Researcher: A cysteine sits on a helix at this site, with leucine, histidine and arginine nearby. The target is a diguanylate cyclase from an unclassified Pseudoalteromonas, possibly just one domain of it.

Its sequence is: MNRHGFHQSVNKLDDKSGFLLIADINNFKSINDRFGHNIGDKVLHRVAQTLKEQVRGSDIVARYVGEKFVIFFPSQDSDQLKLISHRLICSVSALDFSDLNENLTQVTISVGLDKGSVEANHFELLYEKADTLLYKAKSSGKNQFIMGHLERVTV

The starting 81-residue minibinder is: NKLKKRIFREFLKFFLKYLKAFKKYVKKNPEKITEEERKDDIEFHKTHRKMMKEKAKEGDSPILQEVIKNLEEAIELLENL

Modelled complex:
């Protein structure tokens, strides 16, 4: 599913509150530089299939831009989303690409996610929040997720 | 090769942490797991159990057996909800 299809799907929802997750393939430029665009496209396809297999029918998955994937979860349970985020990262890291090239030993993703609304007038803010958290996951070592605290300080 | 074996070992450590957290979540929150989620989670863990048992035929290890044990426990927990 592409960016347009993602927005069509979320616009059909009665409740547009939930979690927005942005996933990005680590070192994807290096994969293209080392192995070529054809292998890079196959990597994108397999990562997309893996992410789709790890979510539920109510979850909306799209390849949004380049090597970025966006997932909307209509769930309010942050502990559940931590488990799902962990599972997504784990499942991508376990993919075997040796059939494409023996030197393509591992592909990983980094993840940012935050709670909010995917309503048209709120989506850009939620996207920017999740994307900021994604950037922090990348700069903190990659191959991890960072979830926003969503609420104000709790004690 | 050595690099591939190291990558797999690090994956197993990471996956084991996930499995332990997953079991704890299900035990604490059985009411929050819908029937659709239960079926999807059973399929996920069964698929990975099959993969890990096949990997064990290629080269077993204590951590791989611990992962398999935790996969089996997660499946049993979900099936008994």

Modeller: Every structure and binding verdict here comes from computation, not experiment. The starting design has no reliably predicted pose.

Researcher: What about F14N, in the binder's first helix? Without a pose, Phe14 has no contacts to assign.

Modeller: It is predicted to boost binding greatly, and this mutant becomes the incumbent, our best so far. Asn14 lightly touches the target's His86 and Cys90. Perhaps a small polar side chain lets the helix settle where a bulky ring did not.

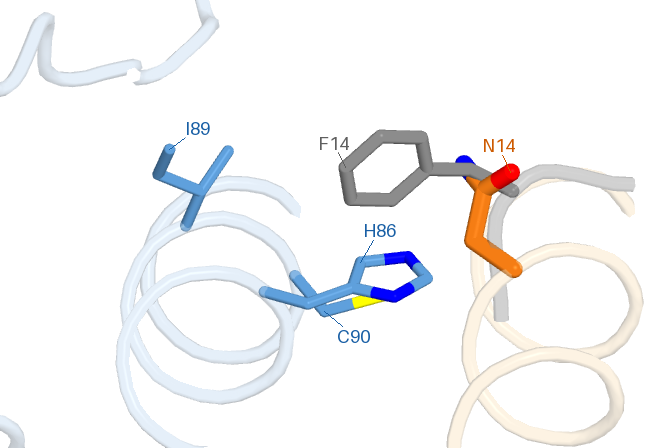
F14N beside target His86, Ile89 and Cys90, with the old side chain gray, the new one orange and target residues blue. Only one of the repeated predictions is pictured each time, with dashes for its possible hydrogen bonds; only those that persist from model to model count as bonds in the text.

Researcher: And K17P+E37K? Binder Lys17 brushes target His86, while Glu37, in the second helix, packs against target Arg56 and forms a salt bridge with it.

Modeller: The pair is predicted to diminish binding sharply, so the incumbent stays. Pro17 still brushes His86, but Lys37 finds no stable partner. The pose shifts, separating binder Asp41 from Arg56 and binder Phe44 from target Gln54. A positive charge near arginine is the likelier problem, though the changes came together.

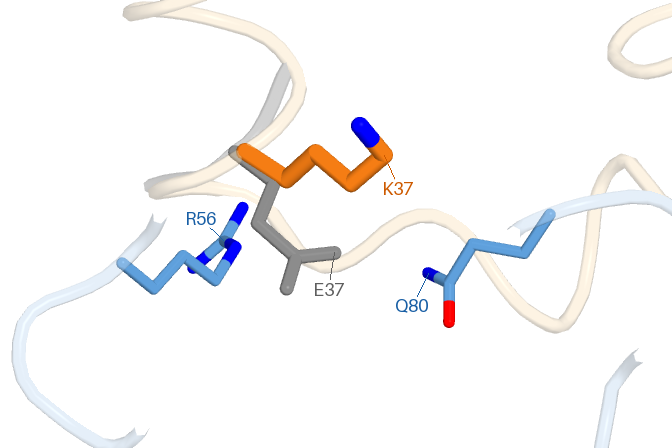
E37K with target Arg56 and Gln80, the old binder overlaid on the new pose.

Researcher: What does L3F do? Leu3, early in the first helix, rests against target Thr105.

Modeller: It is predicted to diminish binding greatly and is dropped. Phe3 only grazes Thr105, while binder Ile7 now packs there. The rigid ring may fit poorly against this loop, but the contacts hardly explain so large a loss.

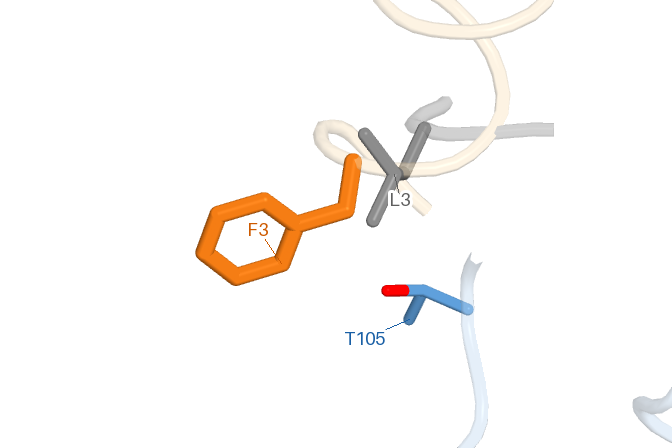
L3F beside target Thr105.

Researcher: Take K4E+Y25F, both in the first helix. Lys4 has a salt bridge to target Asp96 and a hydrogen bond to Ser98. Tyr25 hydrogen-bonds to target Asp77 and lies against Asp77, Asp79, Gln80 and Leu83.

Modeller: This mutant is predicted to diminish binding severely, and we leave it. No reliable pose remains. Glutamate could repel Asp96, and phenylalanine lacks tyrosine's hydrogen-bonding hydroxyl. Either or both could be responsible.

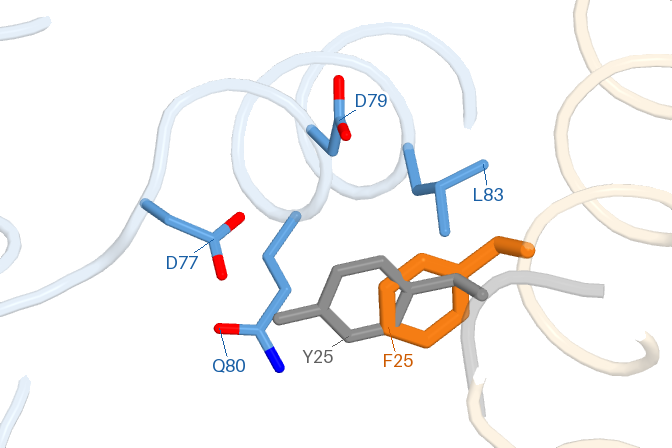
Y25F with target Asp77, Asp79, Gln80 and Leu83.

Researcher: How about L3K+K17P? Leu3 packs against the target's Thr105, and Lys17 just reaches its His86.

Modeller: Together they are predicted to boost binding, and both enter the incumbent. Lys3 grazes Thr105 and Pro17 grazes His86, so the contacts offer no explanation. Proline usually strains a helix, but its tolerance here strengthens the suspicion against E37K earlier.

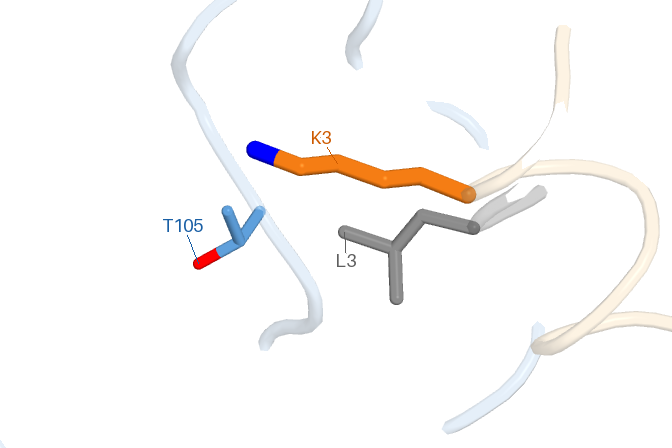
L3K beside target Thr105.

Researcher: Then F22L+E37K? Phe22, in the first helix, lightly touches target Leu83, and Glu37 pairs with target Arg56.

Modeller: That combination is predicted to diminish binding greatly, and neither change is kept. Leu22 packs against Leu83, but the pose shifts and Lys37 lies near the target's like-charged Arg87. Binder Lys28 gains a salt bridge to Asp79, while binder Lys4, Asn14 and Asp40 lose interactions with Asp96, His86 and Arg56, respectively. Again, repulsion from the arginines is plausible.

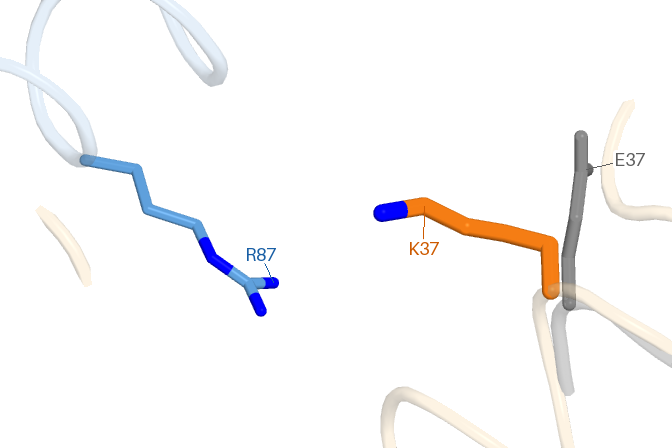
E37K near target Arg87, the old binder overlaid on the new pose.

Researcher: What happens with F11P? Phe11, in the first helix, covers target Cys90 and Ala94.

Modeller: This one is predicted to diminish binding drastically and is discarded. The binder no longer has a dependable pose. Proline removes a broad hydrophobic ring and may also distort the helix just where it meets the target.

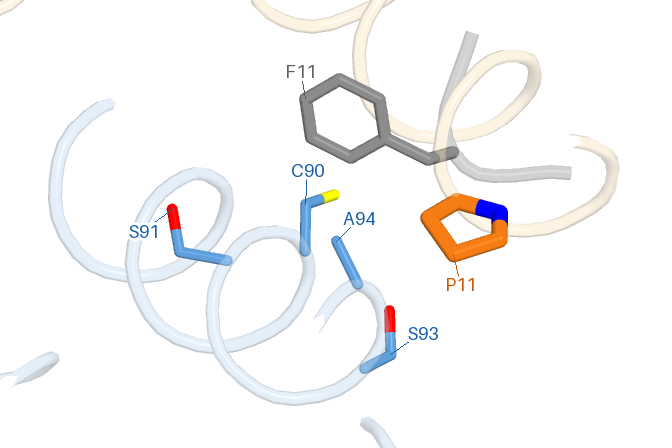
F11P with target Cys90, Ser91, Ser93 and Ala94.

Researcher: Consider E37L+D40Y, in the second helix. Both old residues pack against target Arg56. Glu37 adds its salt bridge, and Asp40 hydrogen-bonds to the backbone of target Gly57.

Modeller: The mutant is predicted to diminish binding, so the incumbent holds. Both new side chains still pack against Arg56. Tyr40 also lies against target Gln54 and hydrogen-bonds to the backbone of Glu53 and Gln54, and binder Phe22 settles against Leu83. Those contacts may not compensate for replacing two acids with bulky groups beside an arginine.

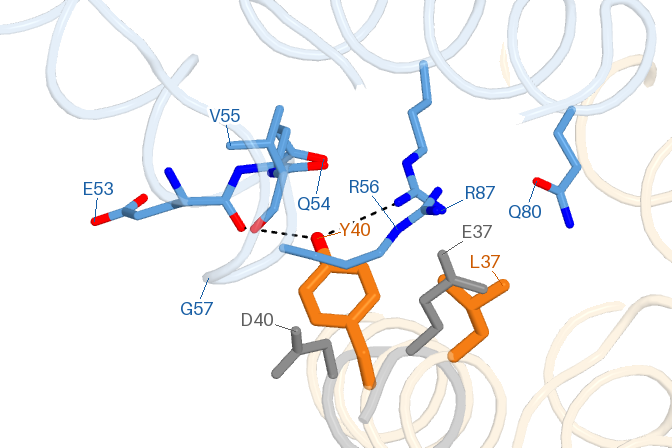
E37L+D40Y with target Glu53, Gln54, Val55, Arg56, Gly57, Gln80 and Arg87.

Researcher: And E37A+D40N, replacing the same acids that hold target Arg56 and Gly57?

Modeller: That is predicted to leave binding about the same, and the incumbent remains. Ala37 brushes Arg56 and Asn40 has no persistent contact. Binder Phe22 packs against Leu83, while the salt bridges from binder Lys4 to Asp96 and binder Asp41 to Arg56 disappear. So the acids look dispensable, and bulk may have been the previous mutant's trouble.

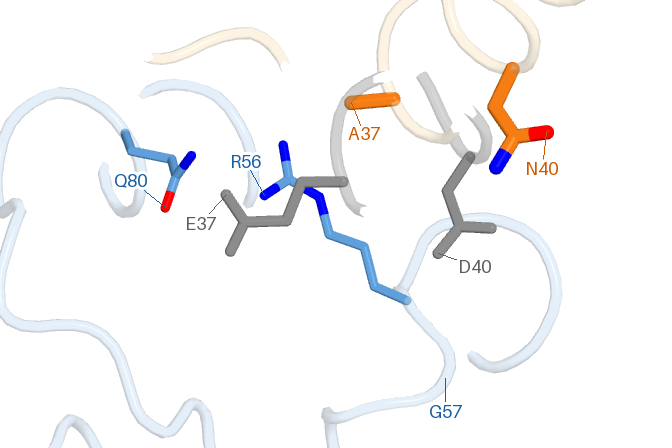
E37A+D40N with target Arg56, Gly57 and Gln80.

Researcher: What of F15H+Y18I, in the first helix? Phe15 rests on target Cys90. Tyr18 lies across target Leu83, His86 and Arg87, and hydrogen-bonds to Arg87.

Modeller: They are predicted to diminish binding greatly and are set aside. No trustworthy pose emerges. Histidine is more polar than phenylalanine, and isoleucine lacks tyrosine's reach and hydroxyl. Either could weaken the packing along the target helix.

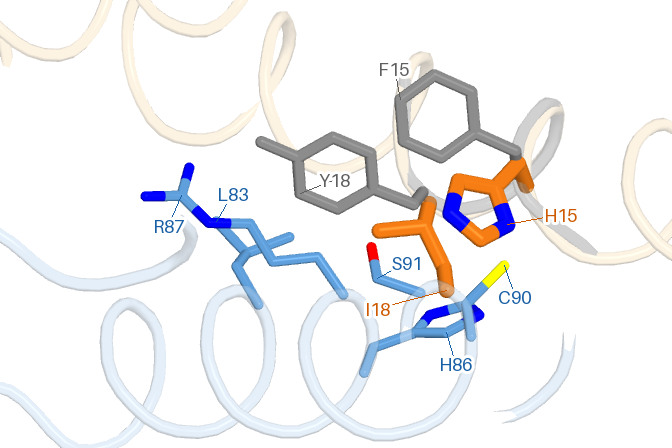
F15H+Y18I overlaid on the earlier design's pose, with target Leu83, His86, Arg87, Cys90 and Ser91.

Researcher: How does Y18Q+H48L fare? Tyr18 spans that same patch, and His48, in the second helix, grazes target Gln54 and Ser91.

Modeller: It is predicted to diminish binding sharply, so it is not kept. Again the pose is unreliable. Both mutants lacking Tyr18 behave this way, suggesting that its ring matters, although each carries another change.

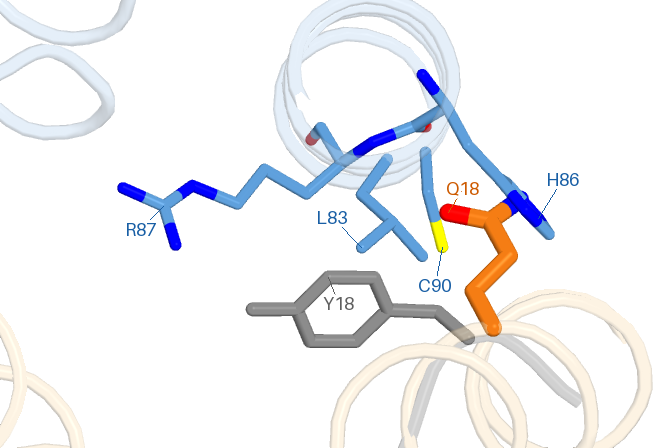
Y18Q overlaid on the earlier design's pose, with target Leu83, His86, Arg87 and Cys90.

Researcher: What about K4R+M51K? Lys4 reaches target Asp96 and Ser98, while Met51, in the second helix, has no regular target contact.

Modeller: This pair is predicted to boost binding and becomes the incumbent. Arg4 keeps the salt bridge to Asp96, packs against it, and hydrogen-bonds to the backbone of target Ala94, Leu95 and Thr105. Lys51 makes no lasting contact. Arginine's broader hydrogen-bonding group is a plausible cause, though a contribution from Lys51 cannot be excluded.

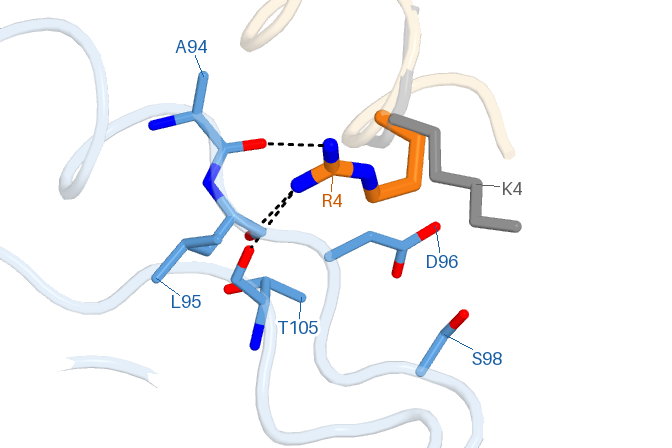
K4R with target Ala94, Leu95, Asp96, Ser98 and Thr105.

Researcher: Take E37Y+D40K. Glu37 still pairs with target Arg56, and Asp40 touches Arg56 and the Gly57 backbone.

Modeller: These changes are predicted to diminish binding greatly, leaving the incumbent in place. Tyr37 packs against Arg56, Lys40 merely brushes target Val55, and binder Arg4 stops packing against Asp96. Bulk and positive charge together probably suit this arginine-bearing loop poorly.

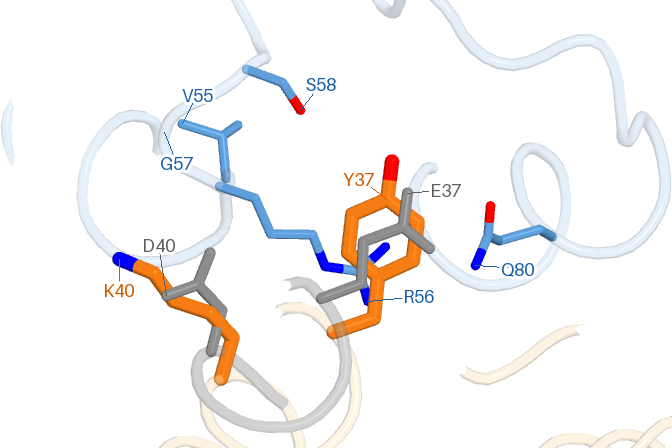
E37Y+D40K with target Val55, Arg56, Gly57, Ser58 and Gln80.

Researcher: And H48F? His48 has only glancing contact with target Gln54 and Ser91.

Modeller: It is predicted to boost binding and joins the incumbent. Phe48 packs against target Ala94, probably extending the hydrophobic cover that binder Phe11 provides. Binder Arg4 trades its packing against Asp96 for Thr105 and gains a hydrogen bond to the Glu102 backbone. Binder Asp40 lets go of Arg56 and Gly57, another sign that those contacts are optional.

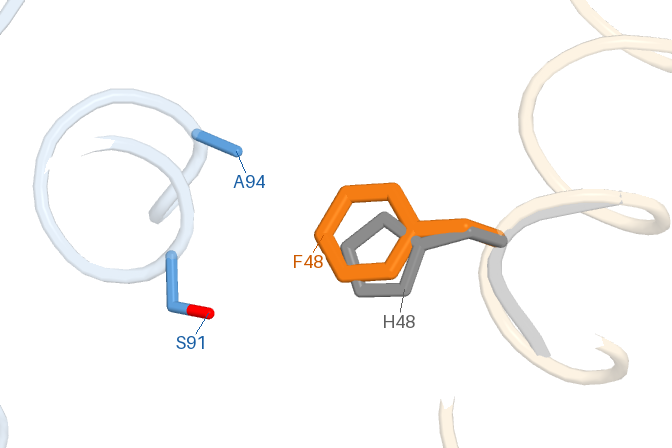
H48F with target Ser91 and Ala94, the old binder overlaid on the new pose.

Researcher: What does R4N+F22I do? Arg4 holds the target's Glu102 backbone and Thr105, and Phe22 now packs against its Leu83.

Modeller: The mutant is predicted to diminish binding, so the incumbent stands. Ile22 still packs against Leu83, but Asn4 only skims Thr105. Asparagine is uncharged and may be too short to engage the loop, although the isoleucine could share the blame.

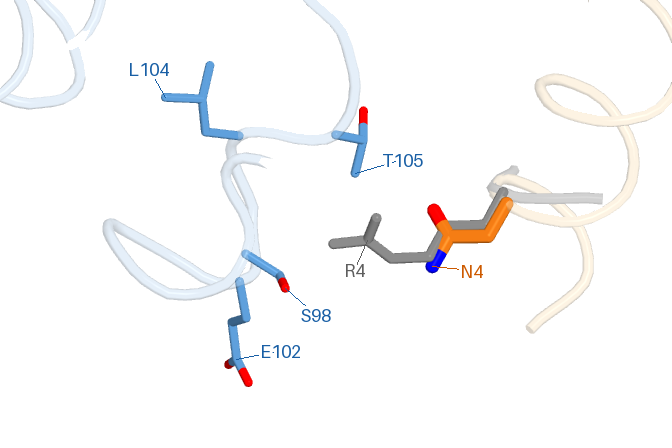
R4N with target Ser98, Glu102, Leu104 and Thr105.

Researcher: How about F15V? Phe15 sits against target Cys90.

Modeller: This change is predicted to diminish binding greatly and is left out. Val15 scarcely reaches Cys90, binder Phe48 loses Ala94, and binder Arg4 loses Glu102 and Thr105. Since it is the only change, the large ring seems to help seat the wider interface.

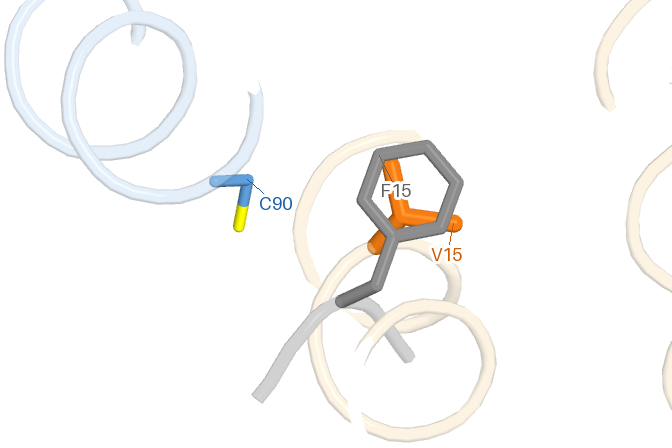
F15V beside target Cys90.

Researcher: Which design comes out best overall?

Modeller: The incumbent carrying L3K+K4R+F14N+K17P+H48F+M51K. It is predicted to bind far better than the start, with a confidently modelled interface.

Its sequence is: NKKRKRIFREFLKNFLPYLKAFKKYVKKNPEKITEEERKDDIEFHKTFRKKMKEKAKEGDSPILQEVIKNLEEAIELLENL

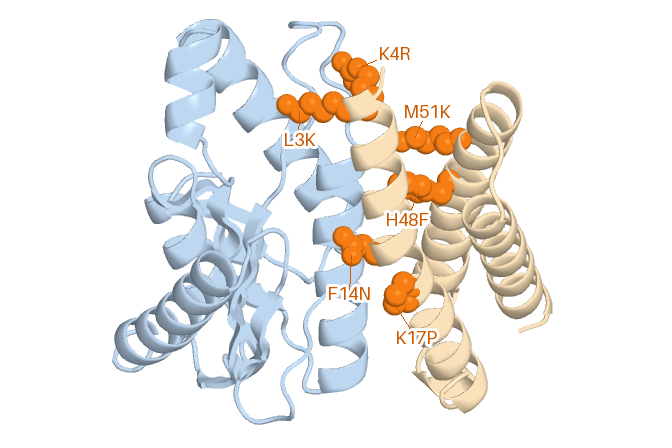
The final complex, with the target pale blue, the binder pale orange and side chains that differ from the start as orange spheres.

Researcher: What does this target want from a binder?

Modeller: The predictions favor aromatic cover along the target helix from Leu83 to Ala94. Binder Phe11 and Phe15 cover Cys90, Phe11 and Phe48 cover Ala94, and Tyr18 spans Leu83, His86 and Arg87. Phe22 adds packing at Leu83, and Phe44 at Gln54 and Arg87. Beside His86, binder position 14 does much better with small, polar asparagine than with phenylalanine.

At one end, they favor a long, positive side chain at binder position 4, with arginine reaching the target's Glu102 backbone and Thr105, and Ile7 packing alongside. At the other, binder Tyr25 hydrogen-bonds to target Asp77 and Lys32 pairs with it. Binder Glu37 and Asp41 complement target Arg56 and Arg87, though small neutral residues at 37 and 40 are tolerated together.

They argue against proline at binder position 11, a small side chain at 15 and phenylalanine at 3. Less certainly, because those changes came in pairs, they discourage replacing Tyr18 or Tyr25, an acid at 4, and lysine or bulky substitutes at 37 and 40, beside the target's arginines.